# Side-chain substitutions in a minibinder against a phage connector protein

The target is the phage gp6-like head-tail connector protein from Sphingobacterium.

Target sequence: MAFPTLEEVKAHMNLTGIDDFDMILDMYLQAAKADAENISGRNFSNPLDENYEEPNSSIKVAILTRVATSFDCRQDNDEEGQKEAVNASIFIFRQYSKRPIF

Starting minibinder: SMPASKFARLFRENRHLAKAVVKYGFELEDAIKNDRSPKEILDLLEVFRDKMVAFGDVMGISDKDIEFMINRVKKQVKAKEDYLQ

Structure prediction before any mutation:
């Protein structure tokens, strides 16, 4: 299953048909996707890439949780909550790195 | 899969699990970086595994995906241990 799309994120947040937040949600989603790929050294977006693979539940949940939590924390001015969600996602992405650990 | 707003609520209600994952993930990475003994690294890996399972149970990460990650690290640590003998 490919990366969550913006529409999939919106469906999970009960924002289907509401486009007022598309820019900020897409910004969080693209940042999370970029972190997932850059940190893990994997490609989840281009099936023609030699390193392409489908994201597993860890990658998908990390992305969805980070996007949803960042959005909620921004609305509540909860800077620490947003940092915690971003940090948790980063450590999850690191654990899926292809690089040898030694 | 869970709705995204539900993900946010579950995460914010269980910040202690996320903090534990980050804490023990950092300690594991630090132990590897500082070339601590394979036994010490494996002990930290088991603690990290327990925290990831607890977090995953709440957030919907499968045990299979967590075990895949843990076993990859465990395999590399054991290979290094065997090389050093």
């Amino acid at each position: 299953m490919a990366f969550p799309t913006l529409e999939e994120v919106k469906a999970h947040m009960n924002l289907t048909g509401i486009d007022d937040f598309d820019m900020i949600l897409d910004m969080y989603l693209q940042a999370a996707k970029a972190d997932a790929e850059n940190i893990s050294g994997r490609n989840f977006s281009n099936p023609l890439d030699e390193n392409y693979e489908e994201p597993n539940s860890s990658i998908k949940v990390a992305i969805l949780t980070r996007v949803a939590t960042s959005f909620d924390c921004r609305q509540d001015n909860d800077e620490e909550g947003q940092k915690e969600a971003v940090n948790a996602s980063i450590f999850i992405f690191r654990q899926y790195s292809k690089r040898p650990i030694f | 899969s869970m709705p995204a707003s539900k993900f946010a609520r579950l995460f914010r209600e269980n910040r202690h699990l996320a903090k534990a994952v980050v804490k023990y993930g950092f300690e594991l990475e630090d132990a590897i970086k500082n070339d601590r003994s394979p036994k010490e690294i494996l002990d930290l890996l088991e603690v990290f595994r327990d925290k990831m399972v607890a977090f995953g149970d709440v957030m919907g990460i499968s045990d299979k995906d967590i075990e895949f990650m843990i076993n990859r690290v465990k395999k590399q640590v054991k290979a290094k241990e065997d090389y050093l003998q």

All structures here are computer models, and every effect on binding is predicted from them, not measured.

1. With Arg12→Lys, predicted affinity improves over the starting design, the first reference. In binder helix 1, arginine rests against target Thr69 and Cys73 and forms salt bridges with Asp76 and Asp78. Lysine pairs with target Asp72 instead, so its shorter reach may suit that acidic partner. The variant becomes the reference, on which further substitutions are made.

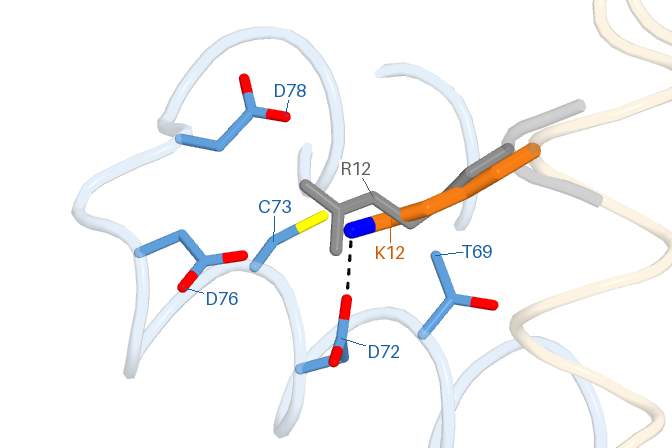
Arg12→Lys, with the old side chain in gray, the new one in orange, and target Thr69, Asp72, Cys73, Asp76 and Asp78 in blue. In every panel, a dashed line is a polar contact in that particular model; the discussion ignores those that don't recur across predictions.

2. For Val77→Ile, the predicted change in binding is a decrease. Both side chains reach from helix 3 to target Phe102, so the contacts do not explain the drop. The extra carbon may simply fit less comfortably beside the ring. Val77 stays.

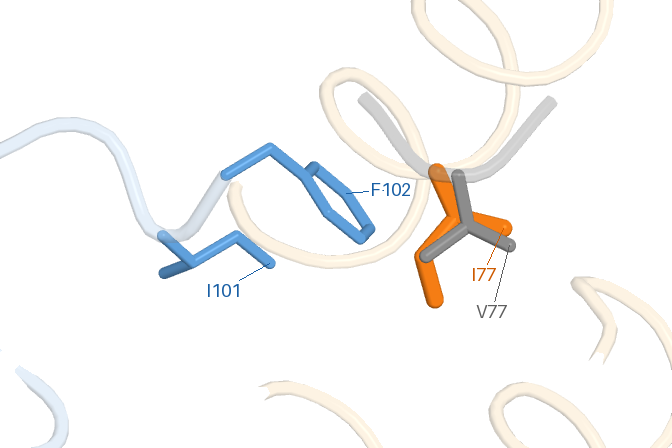
Val77→Ile beside target Ile101 and Phe102.

3. The modelled interaction between the target and the Ala8→Tyr variant suffers greatly. Alanine tucks its methyl group from helix 1 against target Ala68 and Thr69. With tyrosine, the complex cannot be modelled reliably, leaving the new contacts unknown. A large ring probably lacks room where two helices approach so closely, and Ala8 is kept.

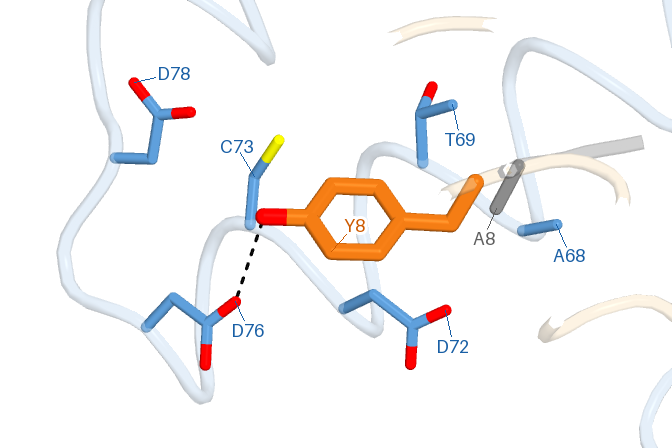
Ala8→Tyr with nearby target residues, including Ala68, Thr69 and Asp72.

4. The binder with Phe11→Leu is predicted to underperform the reference by a wide margin. From helix 1, phenylalanine spans target Thr65, Thr69, Glu84, Ala85 and Ala88, whereas leucine reaches only Thr65 and Ala85. Binder Arg15 and Lys19 also lose their salt bridges to target Glu84. Leucine is hydrophobic too, but apparently too small to cover this patch, so Phe11 remains.

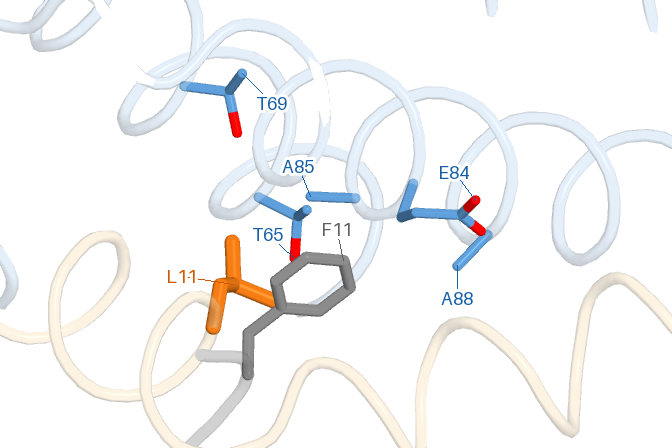
Phe11→Leu among target Thr65, Thr69, Glu84, Ala85 and Ala88.

5. With Ser62→Lys, computed affinity rises above that of the reference. This residue, in the loop before helix 3, hydrogen-bonds to target Ser57 through its backbone. Lysine preserves the bond and also lies against Ser57, while binder Val73 regains a contact with target Ile101 lost in variant 1. The longer side chain plausibly supplies useful packing. The new reference carries Lys12 and Lys62.

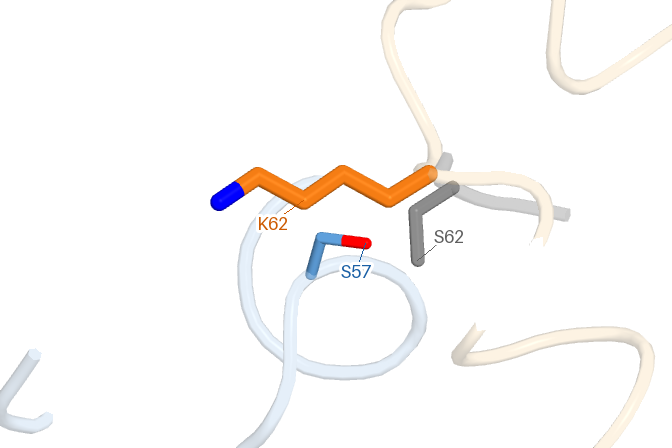
Ser62→Lys next to target Ser57.

6. For Gly60→Asn, the expected change in binding is a large decrease. This loop glycine only grazes target Ser57 and Val61, and asparagine just brushes Val61. Farther away, binder Phe26 loses contact with target Phe91. Glycine allows backbone angles that other residues adopt less easily, so its value may lie in shaping the loop. It is retained.

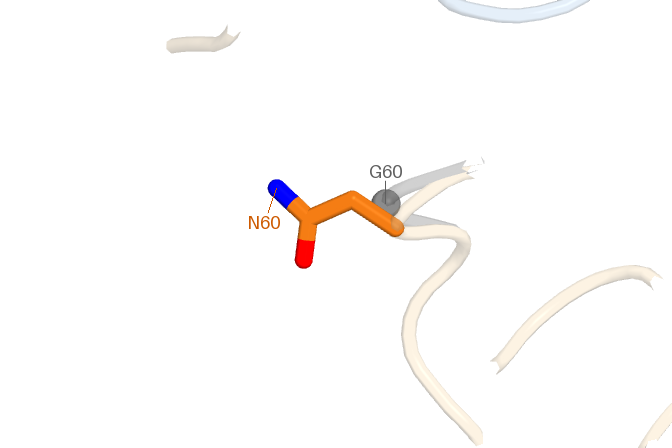
Gly60→Asn, with no target residue close enough to be drawn.

7. The predicted interaction of the Asp65→Tyr variant with the target suffers severely. In helix 3, aspartate makes two hydrogen bonds to target Ser57, one of them to its backbone. Tyrosine keeps the packing with target Asn56 and a backbone bond to Tyr96, but both Ser57 bonds vanish and the binder docks differently. The compact carboxylate seems to act as an anchor, and Asp65 stays.

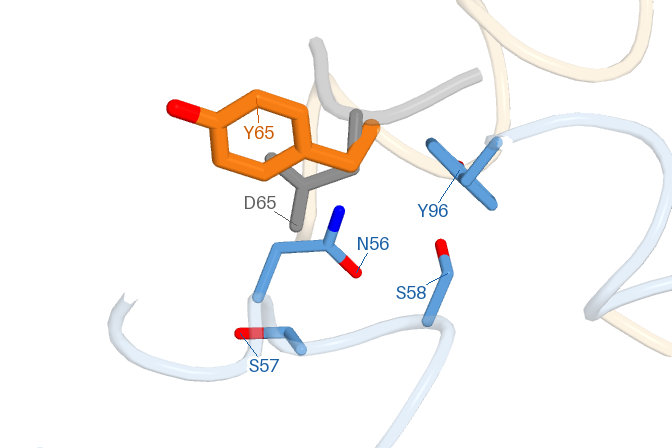
Asp65→Tyr with target Asn56, Ser57, Ser58 and Tyr96.

8. The binder with Lys62→Arg/Ile66→Val is expected to bind less well than the reference. Arginine reproduces the loop's contacts with target Ser57, and either residue at position 66, in helix 3, only skims target Ser58 and Tyr96. These contacts offer no clear cause, and this variant alone cannot separate the two substitutions. Neither is carried forward.

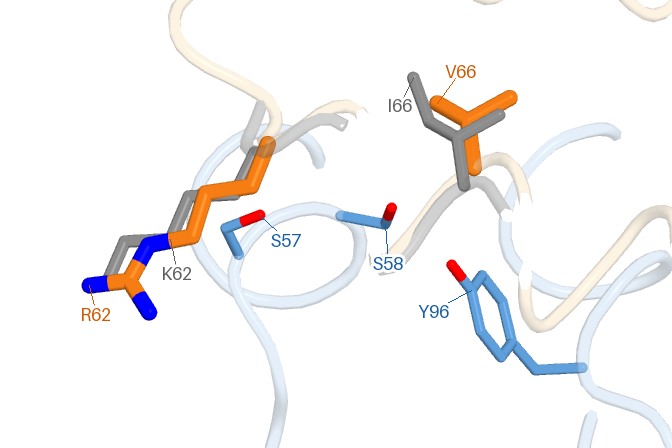
Lys62→Arg/Ile66→Val near target Ser57, Ser58 and Tyr96.

9. With Glu29→Trp, predicted affinity stays about level with the reference. The helix 1 glutamate forms a salt bridge with target Arg94 and a hydrogen bond with Gln95, while tryptophan finds no lasting partner. Those polar contacts may contribute little overall, as often happens where water competes for them. The reference is unchanged.

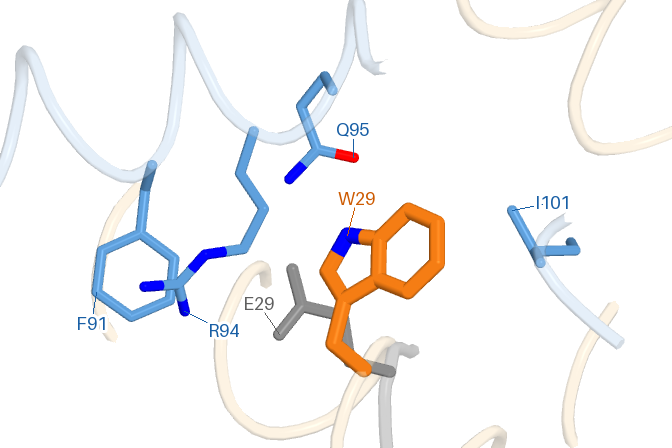
Glu29→Trp with target Phe91, Arg94, Gln95 and Ile101.

10. For Phe11→Leu, now made alongside Lys62, the computed change in binding is again a large decrease. Leucine reaches target Thr65, Thr69 and Ala85 this time, but still misses Glu84 and Ala88. Contacts gained elsewhere along helix 1 do not compensate, which strengthens the case for a broad aromatic ring here. Phe11 is kept.

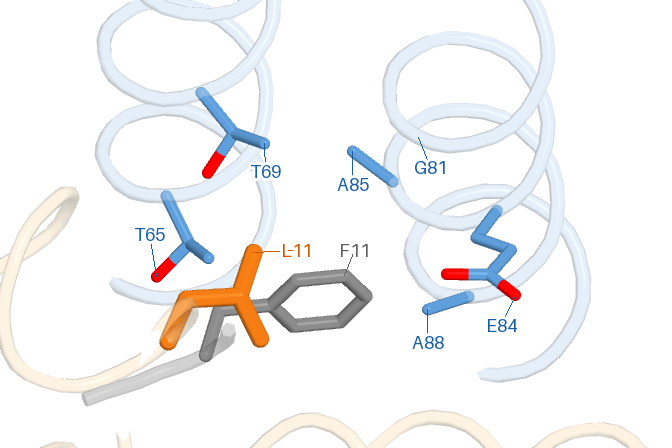
Phe11→Leu with target Thr65, Thr69, Gly81, Glu84, Ala85 and Ala88.

11. The modelled interaction between the target and the Phe7→Ile variant is essentially unaffected. Phenylalanine in helix 1 lies against target His12, Leu64 and Thr65; isoleucine keeps these partners and adds Ala68. Unlike position 11, this site appears to accept an aliphatic side chain in place of a ring. Without a clear gain, Phe7 stays.

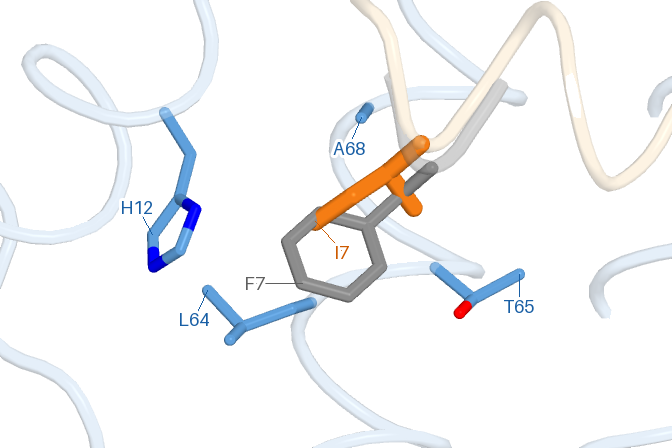
Phe7→Ile among target His12, Leu64, Thr65 and Ala68.

12. The binder with Lys62→Gln roughly matches the reference in predicted binding. Glutamine maintains both the loop's backbone hydrogen bond and its packing with target Ser57. Because glutamine is neutral, a positive charge seems unnecessary here. The reference keeps Lys62.

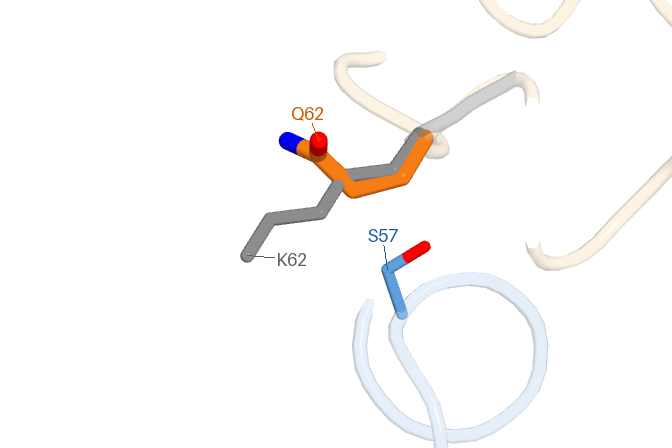
Lys62→Gln beside target Ser57.

13. With Ser5→Trp, expected affinity falls below that of the reference. Serine, in the loop before helix 1, touches target Met13, but tryptophan makes no consistent contact. Binder Ala8 gains target Asp72 as a neighbor, while binder Phe26 parts from target Phe91. The bulky ring may disturb how the helix sits, and the substitution is dropped.

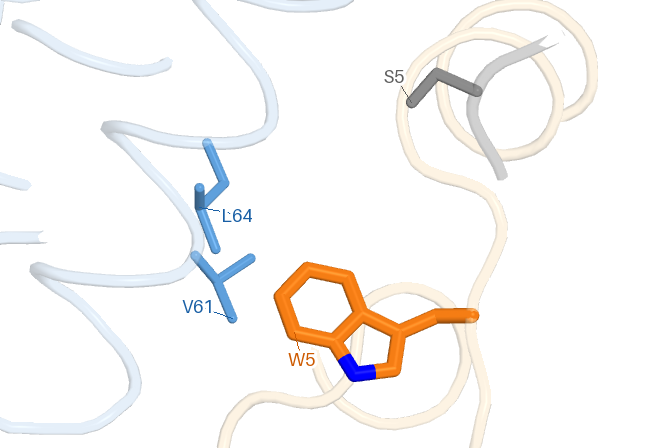
Ser5→Trp near target Val61 and Leu64, with the old binder laid onto the new pose.

14. For Phe55→Lys, the prediction is a decrease in binding. This helix 2 phenylalanine has only a glancing contact with target Ile92. Lysine has no stable partner on the target, and the binder shifts to a different pose. The ring may support the binder's own hydrophobic packing, where a charge would be costly. Phe55 remains.

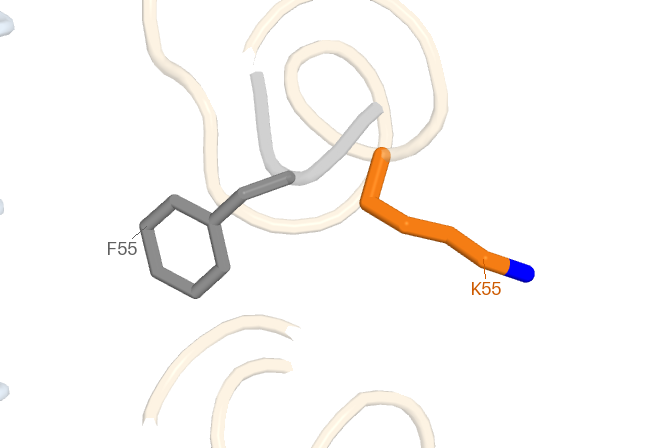
Phe55→Lys, with the old binder laid onto the new pose and no target residue close enough to be drawn.

15. The computed interaction between the target and the Lys62→Thr variant suffers badly. Threonine keeps the backbone bond to target Ser57 but trades packing for another hydrogen bond, and binder Val73 loses target Ile101. Like serine, threonine may be too short to pack here, and its branch next to the backbone could also strain the loop. Lys62 is retained.

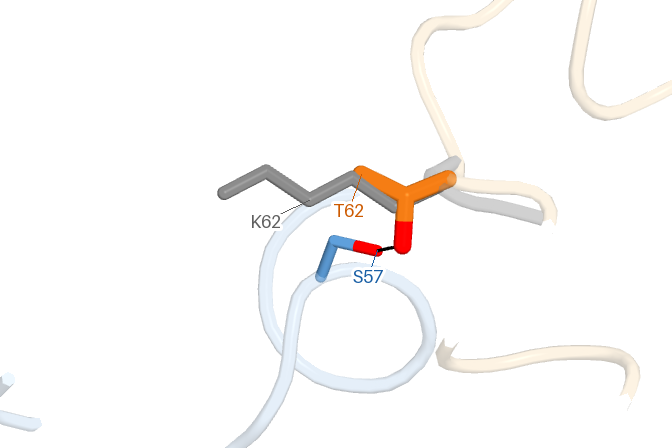
Lys62→Thr next to target Ser57.

16. The binder with Val77→His is predicted to fall far short of the reference. Histidine gives up valine's contact with target Phe102. Although binder Leu28 now meets that ring, binder Ile41 loses it, and binder Gln76 loses its packing and hydrogen bond with target Ile101. A larger, more polar side chain seems poorly suited to the target's hydrophobic tail. Val77 stays.

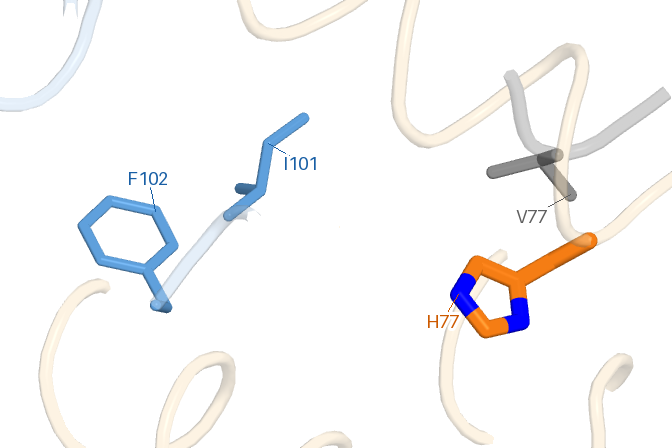
Val77→His beside target Ile101 and Phe102.

17. With Lys62→Arg alone, the reference's predicted affinity is roughly retained. Arginine keeps the backbone bond and packing with target Ser57, consistent with a preference for long side chains in this loop. The result also points to Ile66→Val, alone or in combination with arginine, as the likely liability in variant 8. The reference does not change.

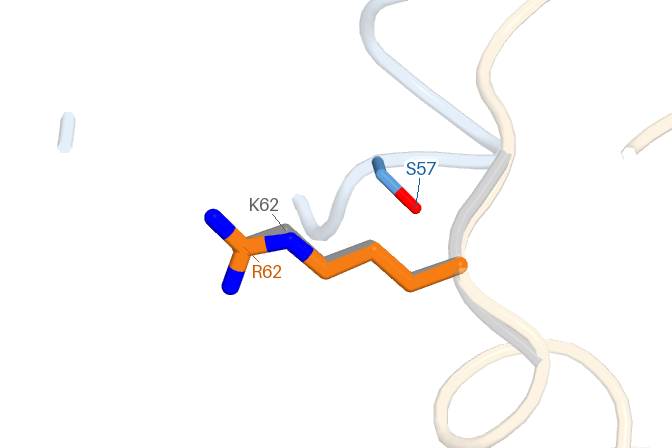
Lys62→Arg with target Ser57.

18. For Phe48→Trp/Gln76→Tyr, the predicted change in binding is an increase. In helix 2, tryptophan lies against target Gln95, as phenylalanine does. In helix 3, tyrosine gives up glutamine's contacts with target Ile101 and Phe102. Binder Phe68 gains target Ser97, while binder Ile41 loses target Phe102 and binder Asp65 and Met69 lose target Tyr96. These contacts do not readily explain the gain, and neither substitution can be credited alone. Both are carried forward.

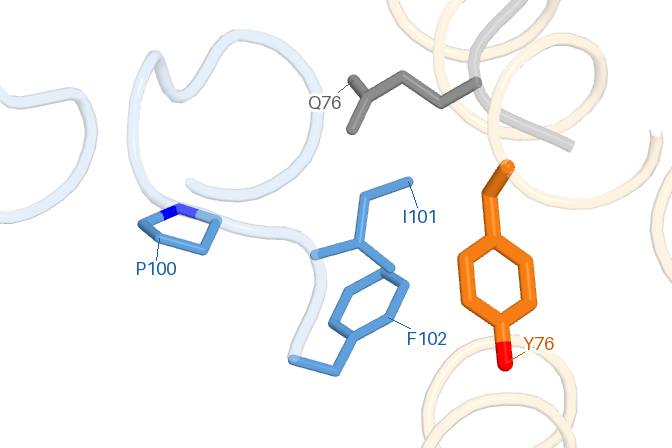
Gln76→Tyr near target Pro100, Ile101 and Phe102.

The best design overall is variant 18, which carries Arg12→Lys/Phe48→Trp/Ser62→Lys/Gln76→Tyr and is predicted to bind far better than the start, with a confidently modelled interface.

Final minibinder: SMPASKFARLFKENRHLAKAVVKYGFELEDAIKNDRSPKEILDLLEVWRDKMVAFGDVMGIKDKDIEFMINRVKKYVKAKEDYLQ

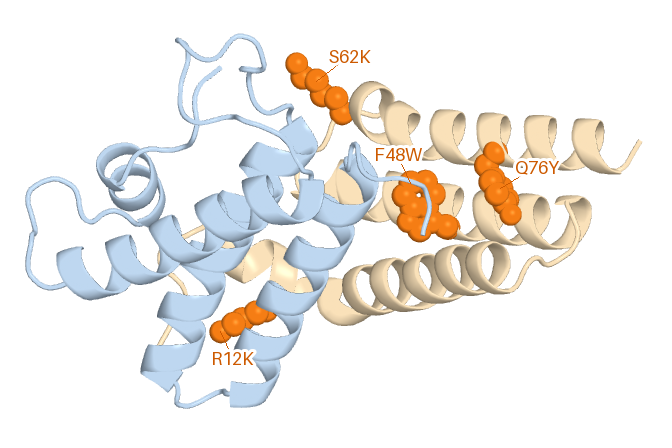
The final complex, with the target in pale blue, the binder in pale orange, and side chains that differ from the start as orange spheres.

Against this target, the predictions favor a binder whose first helix offers closely fitting hydrophobic side chains: phenylalanine or isoleucine at position 7, a small alanine at 8, and a broad phenylalanine ring at 11. Beside them, binder Lys12, Arg15 and Lys19 complement target Asp72, Asp78 and Glu84, and binder Val22 and Phe26 cover target Phe91.

Around target Ser57, the models prefer binder Gly60, a long side chain such as lysine, glutamine or arginine at 62, and the hydrogen-bonding Asp65. Toward the target's tail, they favor binder Trp48 and Tyr76 as a pair, and valine over isoleucine or histidine at 77.

The predictions argue against bulky rings at binder positions 5, 8 and 65, leucine at 11, and threonine at 62. They also discourage lysine at 55 and asparagine at 60, positions that matter despite hardly meeting the target.